# Reading an antibody interface with an endonuclease domain-containing protein

The target is an endonuclease domain-containing protein from Alphaproteobacteria, possibly a single domain of it: MASFKTLKDTTPRDRARALRREDSEAEAQLWNALRARRLGGWRWRRQVPKGPFIVDFLCVEAGLVVELDGGQHAGQVAYDARRTAYLEGLGLRVIRFWNSAALTNRDGVCATILDACGGEHPSTGPG

The starting binder is an antibody Fv: VH: EVQLVQSGAEVKKPGSSVKVSCKASGGTLSNAYVSWVRQAPGQGLEWMGGIWPGVNAINYAQKFQGRVTITADESTSTAYMELSSLRSEDTAVYYCARLPSKYSPDTGPSWGQGTLVTVSS VL: NFMLTQPHSVSESPGKTVTISCTRSSGSINSPLVYWYQQRPGSAPTTVIYRNNKRPSGVPDRFSGSIDSSSNSASLTISGLKTEDEADYYCQSGDFEQDTNVFGGGTKLTVL

Backbone model:
Amino acid sequence: MASFKTLKDTTPRDRARALRREDSEAEAQLWNALRARRLGGWRWRRQVPKGPFIVDFLCVEAGLVVELDGGQHAGQVAYDARRTAYLEGLGLRVIRFWNSAALTNRDGVCATILDACGGEHPSTGPG
Amino acid sequence: EVQLVQSGAEVKKPGSSVKVSCKASGGTLSNAYVSWVRQAPGQGLEWMGGIWPGVNAINYAQKFQGRVTITADESTSTAYMELSSLRSEDTAVYYCARLPSKYSPDTGPSWGQGTLVTVSS
Amino acid sequence: NFMLTQPHSVSESPGKTVTISCTRSSGSINSPLVYWYQQRPGSAPTTVIYRNNKRPSGVPDRFSGSIDSSSNSASLTISGLKTEDEADYYCQSGDFEQDTNVFGGGTKLTVL
Repeated sequence: MASFKTLKDTTPRDRARALRREDSEAEAQLWNALRARRLGGWRWRRQVPKGPFIVDFLCVEAGLVVELDGGQHAGQVAYDARRTAYLEGLGLRVIRFWNSAALTNRDGVCATILDACGGEHPSTGPG
Repeated sequence: EVQLVQSGAEVKKPGSSVKVSCKASGGTLSNAYVSWVRQAPGQGLEWMGGIWPGVNAINYAQKFQGRVTITADESTSTAYMELSSLRSEDTAVYYCARLPSKYSPDTGPSWGQGTLVTVSS
Repeated sequence: NFMLTQPHSVSESPGKTVTISCTRSSGSINSPLVYWYQQRPGSAPTTVIYRNNKRPSGVPDRFSGSIDSSSNSASLTISGLKTEDEADYYCQSGDFEQDTNVFGGGTKLTVL
């Protein structure tokens, strides 16, 4: 799979590179908790193409998108609005967390995600 | 508040095409999904397709694939639906509906007033 | 594709509570969001519930929406029923994997 290095070869400062590493670490931490039905029996996918966008995490059965956010500027606000309008127009719910929450309070993030799914997946209990 | 105003009623002959417009006032279509829904006389609502103007994405109901074309012009805040090869069973009121994102004012989806298209010989 | 099944009609007296069901035939009712529309005769639809259970500005709090995973259905509940609530009501949901949307068949509410 292509890496972000080709996308970033032309411009990055040391600060931009550090932010990308933090994004990768936060994403990996959350994915480790979500993968293989580890969170309440729900199946998650990551880096999922949806139209013109690639979403961070998607649970099809819950209709839920989880996004991690590492930075804020005015241009990013407009892009996030278009992205959210697209995903909501498909009927998906979108919840967002700061990268720092995924890194420093992963249990809290997972509890919020599980609650948004409606609790344990129906197939994880008896029957 | 974003309001949707549609073009006026049309009478068409079988085999022709109709293009209905849906203009948003008090806002833009860039951060929204605009769907087209029709209602034949005495019948329920039927989804035809929709467009995300801000990202140039479109979806169509399979029943209308090949006969319907949905477009939008962000500069005029107007969406369009064109239905070709009209038949008498296409006689209906055609509605547009706008679903704003959660980052827009929380007013819920809004509906246009409807456009009656009558297809008769 | 899937279907959304609603009762053809329901009736109830002013002041009482009515519930209109919307049952999904395949796939999960929890997955795509559910919307509810009110349509009075001769008028365009208006949204009374969006995103499962949210009310747009101007919709009275006596309108509520809910999801029941065990019956794979959504419900629109109208309490304190008024004669102006007499209308057709439609649910709507979709399938973002199949890129489709579906309306329920509609429910005629009569207030007697």

The site spans the target's helical stretch from D80 to L90, the following G91, L92 and R93, and neighboring patches around K50 and V60. Binder residues are marked HC (heavy chain) or LC (light chain) and numbered sequentially along each chain; unmarked residues belong to the target. None of these binders has been made or assayed, so all structures and outcomes are predictions.

## The heavy CDR3 and light CDR1 loops

Problem: What do HC K102D, HC Y103R and LC N30R together do to the starting design?

Solution: They are predicted to strengthen binding, and all are carried forward. HC R103 keeps the tyrosine's contact with T84 and adds a salt bridge to E88. HC D102 retains only the backbone hydrogen bond to E88, while LC R30 reaches the backbone of C117 despite lying near the positive R93. The new salt bridge may help, but no replacement is isolated here.

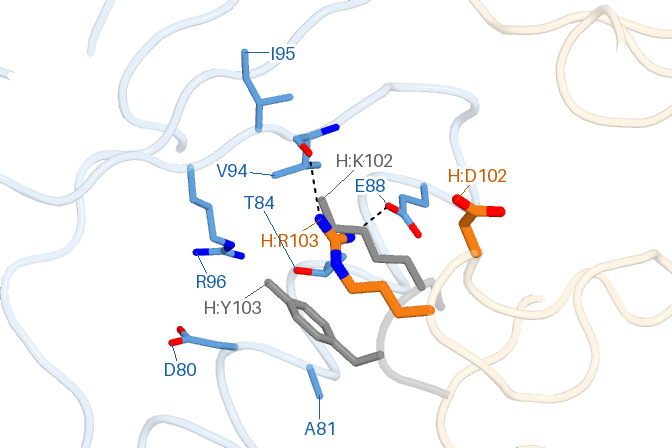
HC K102D and HC Y103R near T84, E88 and V94, with old side chains gray, new ones orange and target residues blue. Here and below, any dashes link polar atoms that lie close in one sampled model; some don't hold up in repeat predictions, and the text doesn't count them.

Problem: How does LC S31D affect the best design so far?

Solution: It gives a far poorer predicted binder. The serine hydrogen-bonds to the backbone of V60 and rests against E61. Aspartate could be repelled by E61, although the modelled complex is too uncertain to show this.

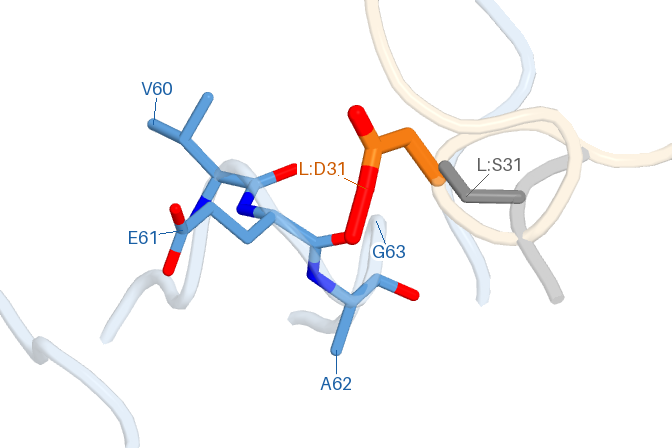
LC S31D beside V60, E61 and A62.

## Loops on both sides of the target helix

Problem: What happens with LC S31V, LC R51G and LC F96E?

Solution: This design underperforms badly in silico. It has no reliable placement, so only the old contacts offer clues. Valine cannot make the serine's side-chain hydrogen bond, and glutamate puts a charge where LC F96 meets the nonpolar L58, V60, L90 and L92. LC R51 has little contact to lose.

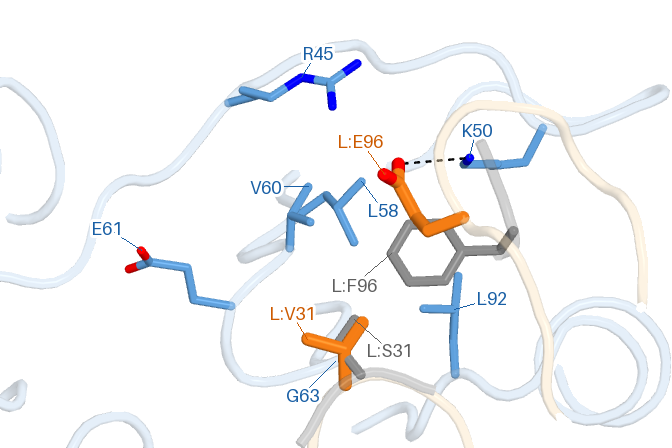
LC F96E and LC S31V with K50, L58, V60 and L92.

Problem: How does a design with HC G54L, HC S101W and LC R51E compare?

Solution: The combination is computed to be strongly unfavorable, and its geometry is unresolved. HC S101 lies against A85 and hydrogen-bonds to E88, in a space that tryptophan may overfill. LC E51 could repel E88, and leucine adds bulk near R82. Any of these might contribute.

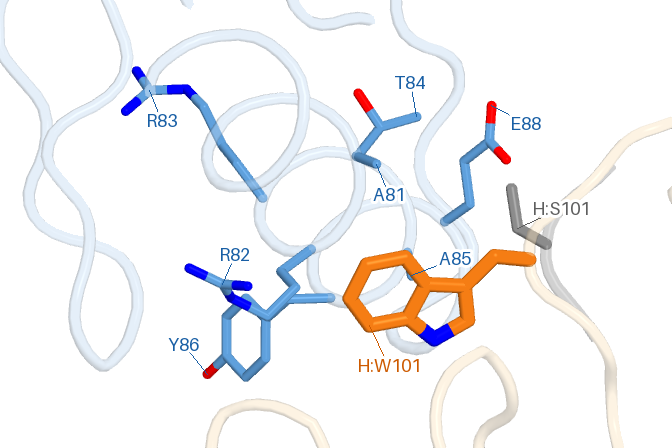
HC S101W, laid onto the earlier design's pose, near T84, A85 and E88.

Problem: What is the effect of HC N31Y, LC S28T and LC S31G?

Solution: They are predicted to weaken binding. HC Y31 gains contact with R82 and A85, but the light chain gives up its serines' hydrogen bonds to the backbones of E61 and V60. HC D102 also loses its bond to E88. The added aromatic contact apparently does not offset these losses.

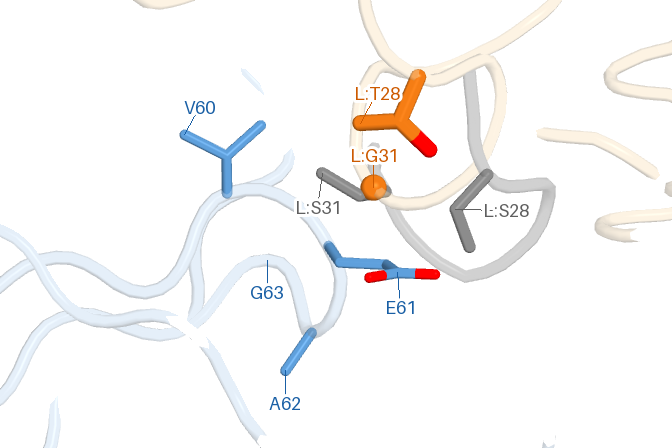
LC S31G and LC S28T alongside V60 and E61.

Problem: Where do HC W52H, HC V55Y and LC R30E leave the design?

Solution: It becomes a much poorer predicted binder, with no dependable model of the complex. In the best design so far, HC W52 covers Y86, G89 and L90, HC V55 nestles among P52, F53, R82 and Y86, and LC R30 bonds to C117. Shape and charge change together, so the cause stays open.

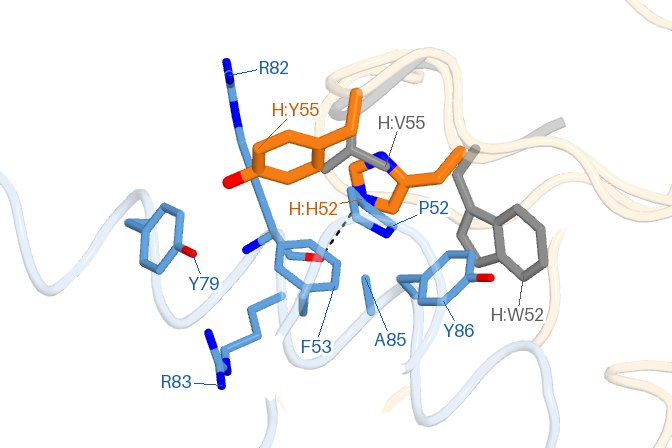
HC V55Y and HC W52H with P52, F53, R82 and Y86.

## The light chain at the G91 loop

Problem: What does LC P32Y do on its own?

Solution: It is predicted to strengthen binding greatly and joins the best design so far. Proline touches only G91, whereas tyrosine also reaches L92. Hydrogen bonds appear from LC S31 to the backbone of E61 and between the backbones of LC D95 and L90. The ring plausibly covers more nonpolar surface and helps seat the neighboring loops.

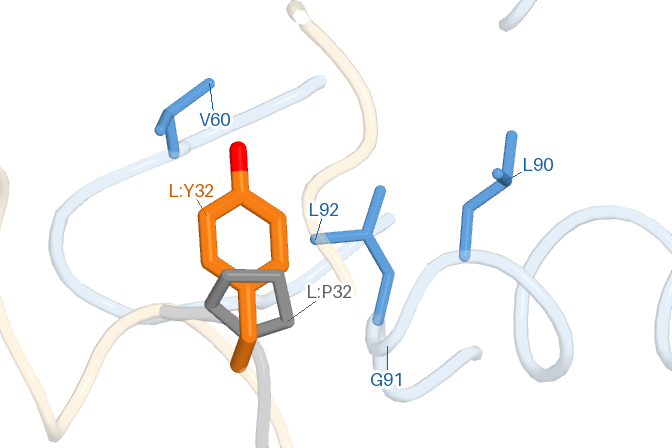
LC P32Y next to L90, G91 and L92.

Problem: How does LC L33H fare, one position along?

Solution: It underperforms in silico. Histidine keeps leucine's backbone bond with G91 and its contacts with G91 and R93, so the direct contacts do not explain the result. The cost may be indirect, since LC S31 loses its bonds to V60 and E61 and LC Y32 leaves L92.

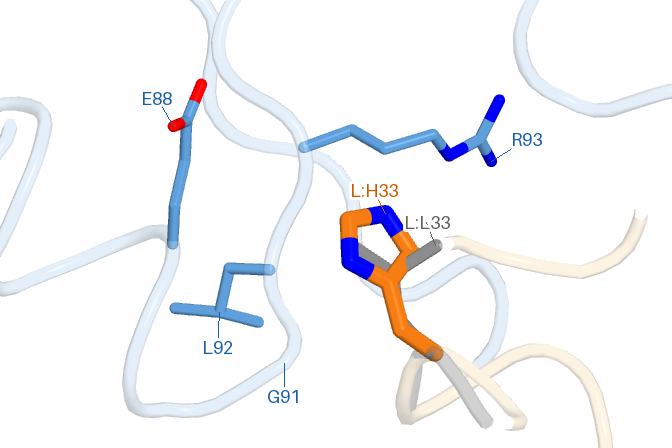
LC L33H with G91, L92 and R93.

Problem: What follows from combining LC S31G, LC Y32A and LC L33T?

Solution: The result is a poorer predicted binder. Glycine drops the serine's hydrogen bonds, alanine makes no lasting contact, and threonine holds G91 but leaves R93. LC F96 also shifts away from K50 and L58. The smaller side chains probably leave this surface less well covered.

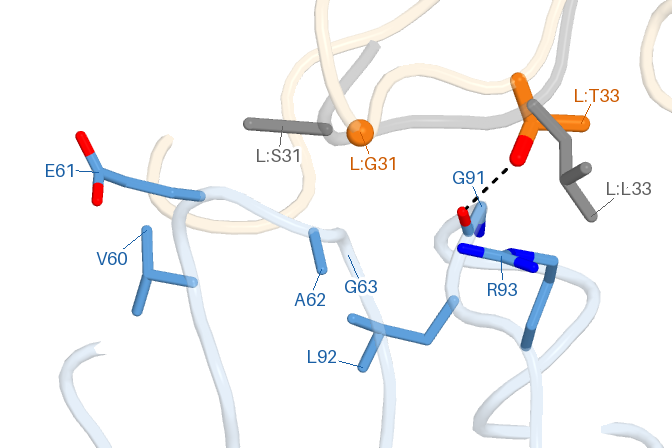
LC S31G and LC L33T near V60, E61, G91 and R93.

Problem: What does LC D95M change?

Solution: Predicted binding is about the same, and aspartate stays. Methionine makes no steady contact, the backbone bond with L90 disappears, and LC Y32 loses its contacts. LC F96 gains V60 and G63, which may compensate, though the contacts do not clearly account for the tie.

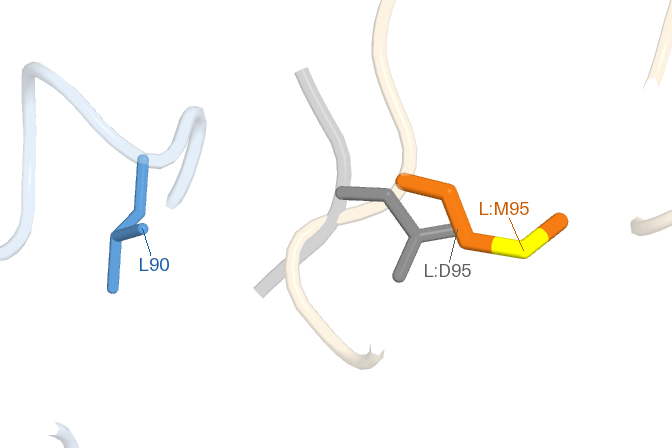
LC D95M and the target's L90.

## Heavy CDR2 and the light-chain loops

Problem: How does HC G54N compare with the best design so far?

Solution: It is computed to be roughly neutral and is not kept. Glycine's backbone hydrogen bond to R82 gives way to asparagine resting against the same residue, seemingly an even exchange.

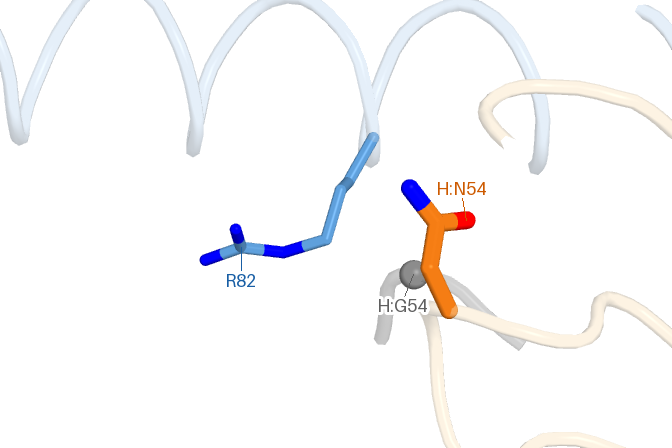
HC G54N beside R82.

Problem: What is the outcome of LC S31N?

Solution: This replacement is computed to be unfavorable. Asparagine still touches E61 but lacks serine's bonds to the backbones of V60 and E61, and LC Y32 loses G91 and L92. Polarity alone seems insufficient here; the short reach of the hydroxyl probably matters.

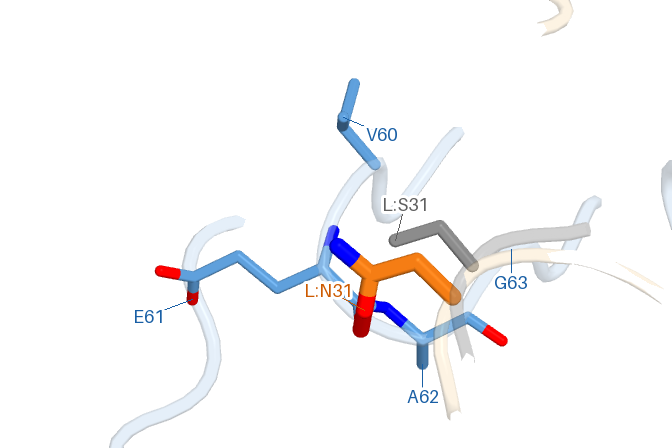
LC S31N with V60, E61 and G63.

Problem: What does HC W52V do to the design?

Solution: It outperforms the best design so far in silico and is carried forward. Tryptophan hydrogen-bonds to the backbones of A85 and Y86 and extends toward G89 and L90. Valine gives up those bonds and sits against R82, A85 and Y86. Around it, HC Y33 meets Y86, HC A57 meets F53, and HC N59 hydrogen-bonds to Y86. A compact nonpolar side chain may let its neighbors fit the helix more closely.

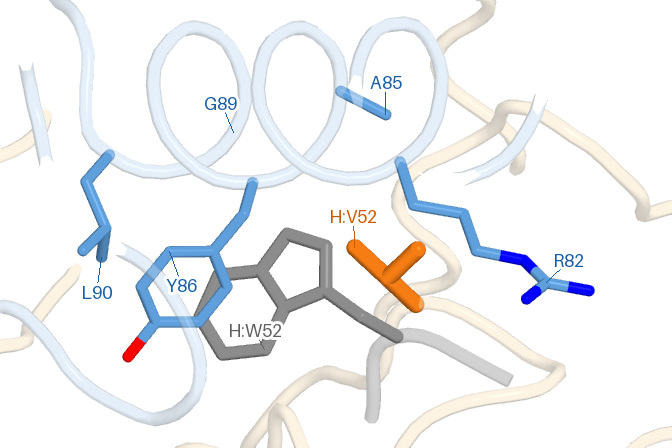
HC W52V along R82, A85, Y86 and L90.

Problem: How do HC L99R, LC L33K and LC F96Q act together?

Solution: They are predicted to weaken binding sharply. HC R99 gains a bond to the backbone of G89, but LC K33 brings positive charge close to R93. LC Q96 keeps the backbone bond to K50 and touches V60, yet loses phenylalanine's contacts with L58, L87, L90 and L92. Repulsion and lost nonpolar burial are both plausible causes.

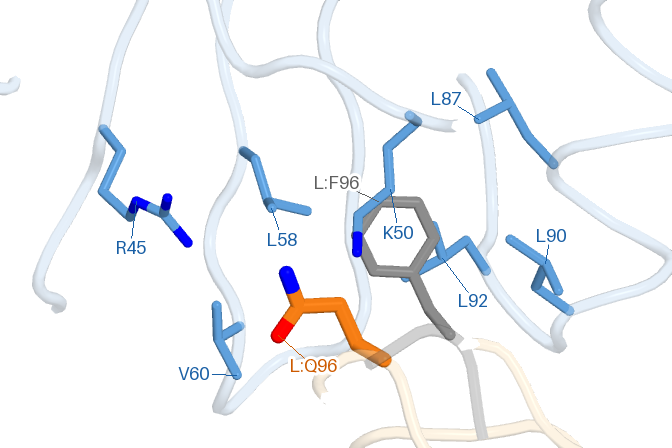
LC F96Q among K50, L58, L87, L90 and L92.

Problem: What comes of LC R30L?

Solution: The design performs about equally in silico, so arginine remains. Leucine loses the bond to the backbone of C117 and only grazes A62, suggesting that this bond contributes little overall.

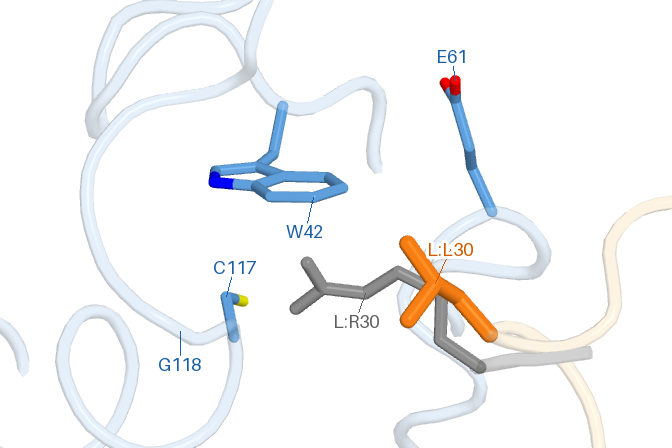
LC R30L near W42, E61 and C117.

## The whole interface

The best design overall, a far better predicted binder than the start, carries HC W52V, HC K102D, HC Y103R, LC N30R and LC P32Y: VH: EVQLVQSGAEVKKPGSSVKVSCKASGGTLSNAYVSWVRQAPGQGLEWMGGIVPGVNAINYAQKFQGRVTITADESTSTAYMELSSLRSEDTAVYYCARLPSDRSPDTGPSWGQGTLVTVSS VL: NFMLTQPHSVSESPGKTVTISCTRSSGSIRSYLVYWYQQRPGSAPTTVIYRNNKRPSGVPDRFSGSIDSSSNSASLTISGLKTEDEADYYCQSGDFEQDTNVFGGGTKLTVL

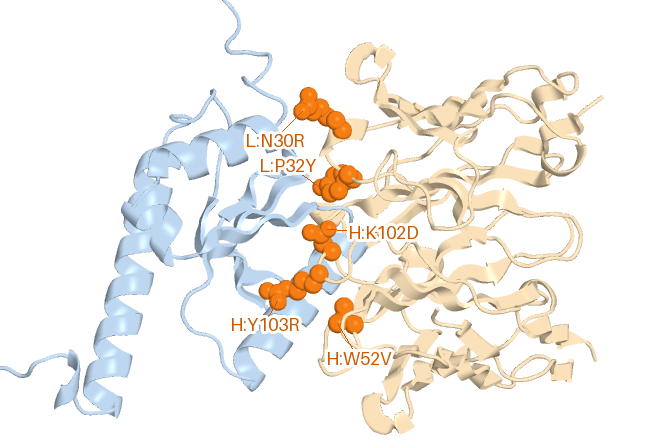
The final complex, with the target pale blue, the binder pale orange and side chains that differ from the start as orange spheres.

On the light chain, the predictions favor serine at LC 31 to bond with the backbones of V60 and E61, tyrosine at LC 32 to cover G91 and L92, and leucine at LC 33 beside R93. Single replacements support each choice. Phenylalanine at LC 96 appears to suit the target's leucine patch, though that evidence comes from combined replacements.

Along the helix, they favor a compact valine at HC 52, with HC Y33, HC A57 and HC N59 gathered around Y86. In the final model, LC R51 pairs with E88 and the small HC S101 rests on A85. HC D102 and HC R103 are supported only as part of a group, and HC R103 ends up beside D80, A81 and R96 without its salt bridge to E88. HC 54, LC 30 and LC 95 each tolerate the single replacement tried.

The predictions argue against replacing the LC 31 serine, especially with an acid. Less certainly, they also disfavor polar side chains at LC 96, positive charge at LC 33 and bulk at HC 101.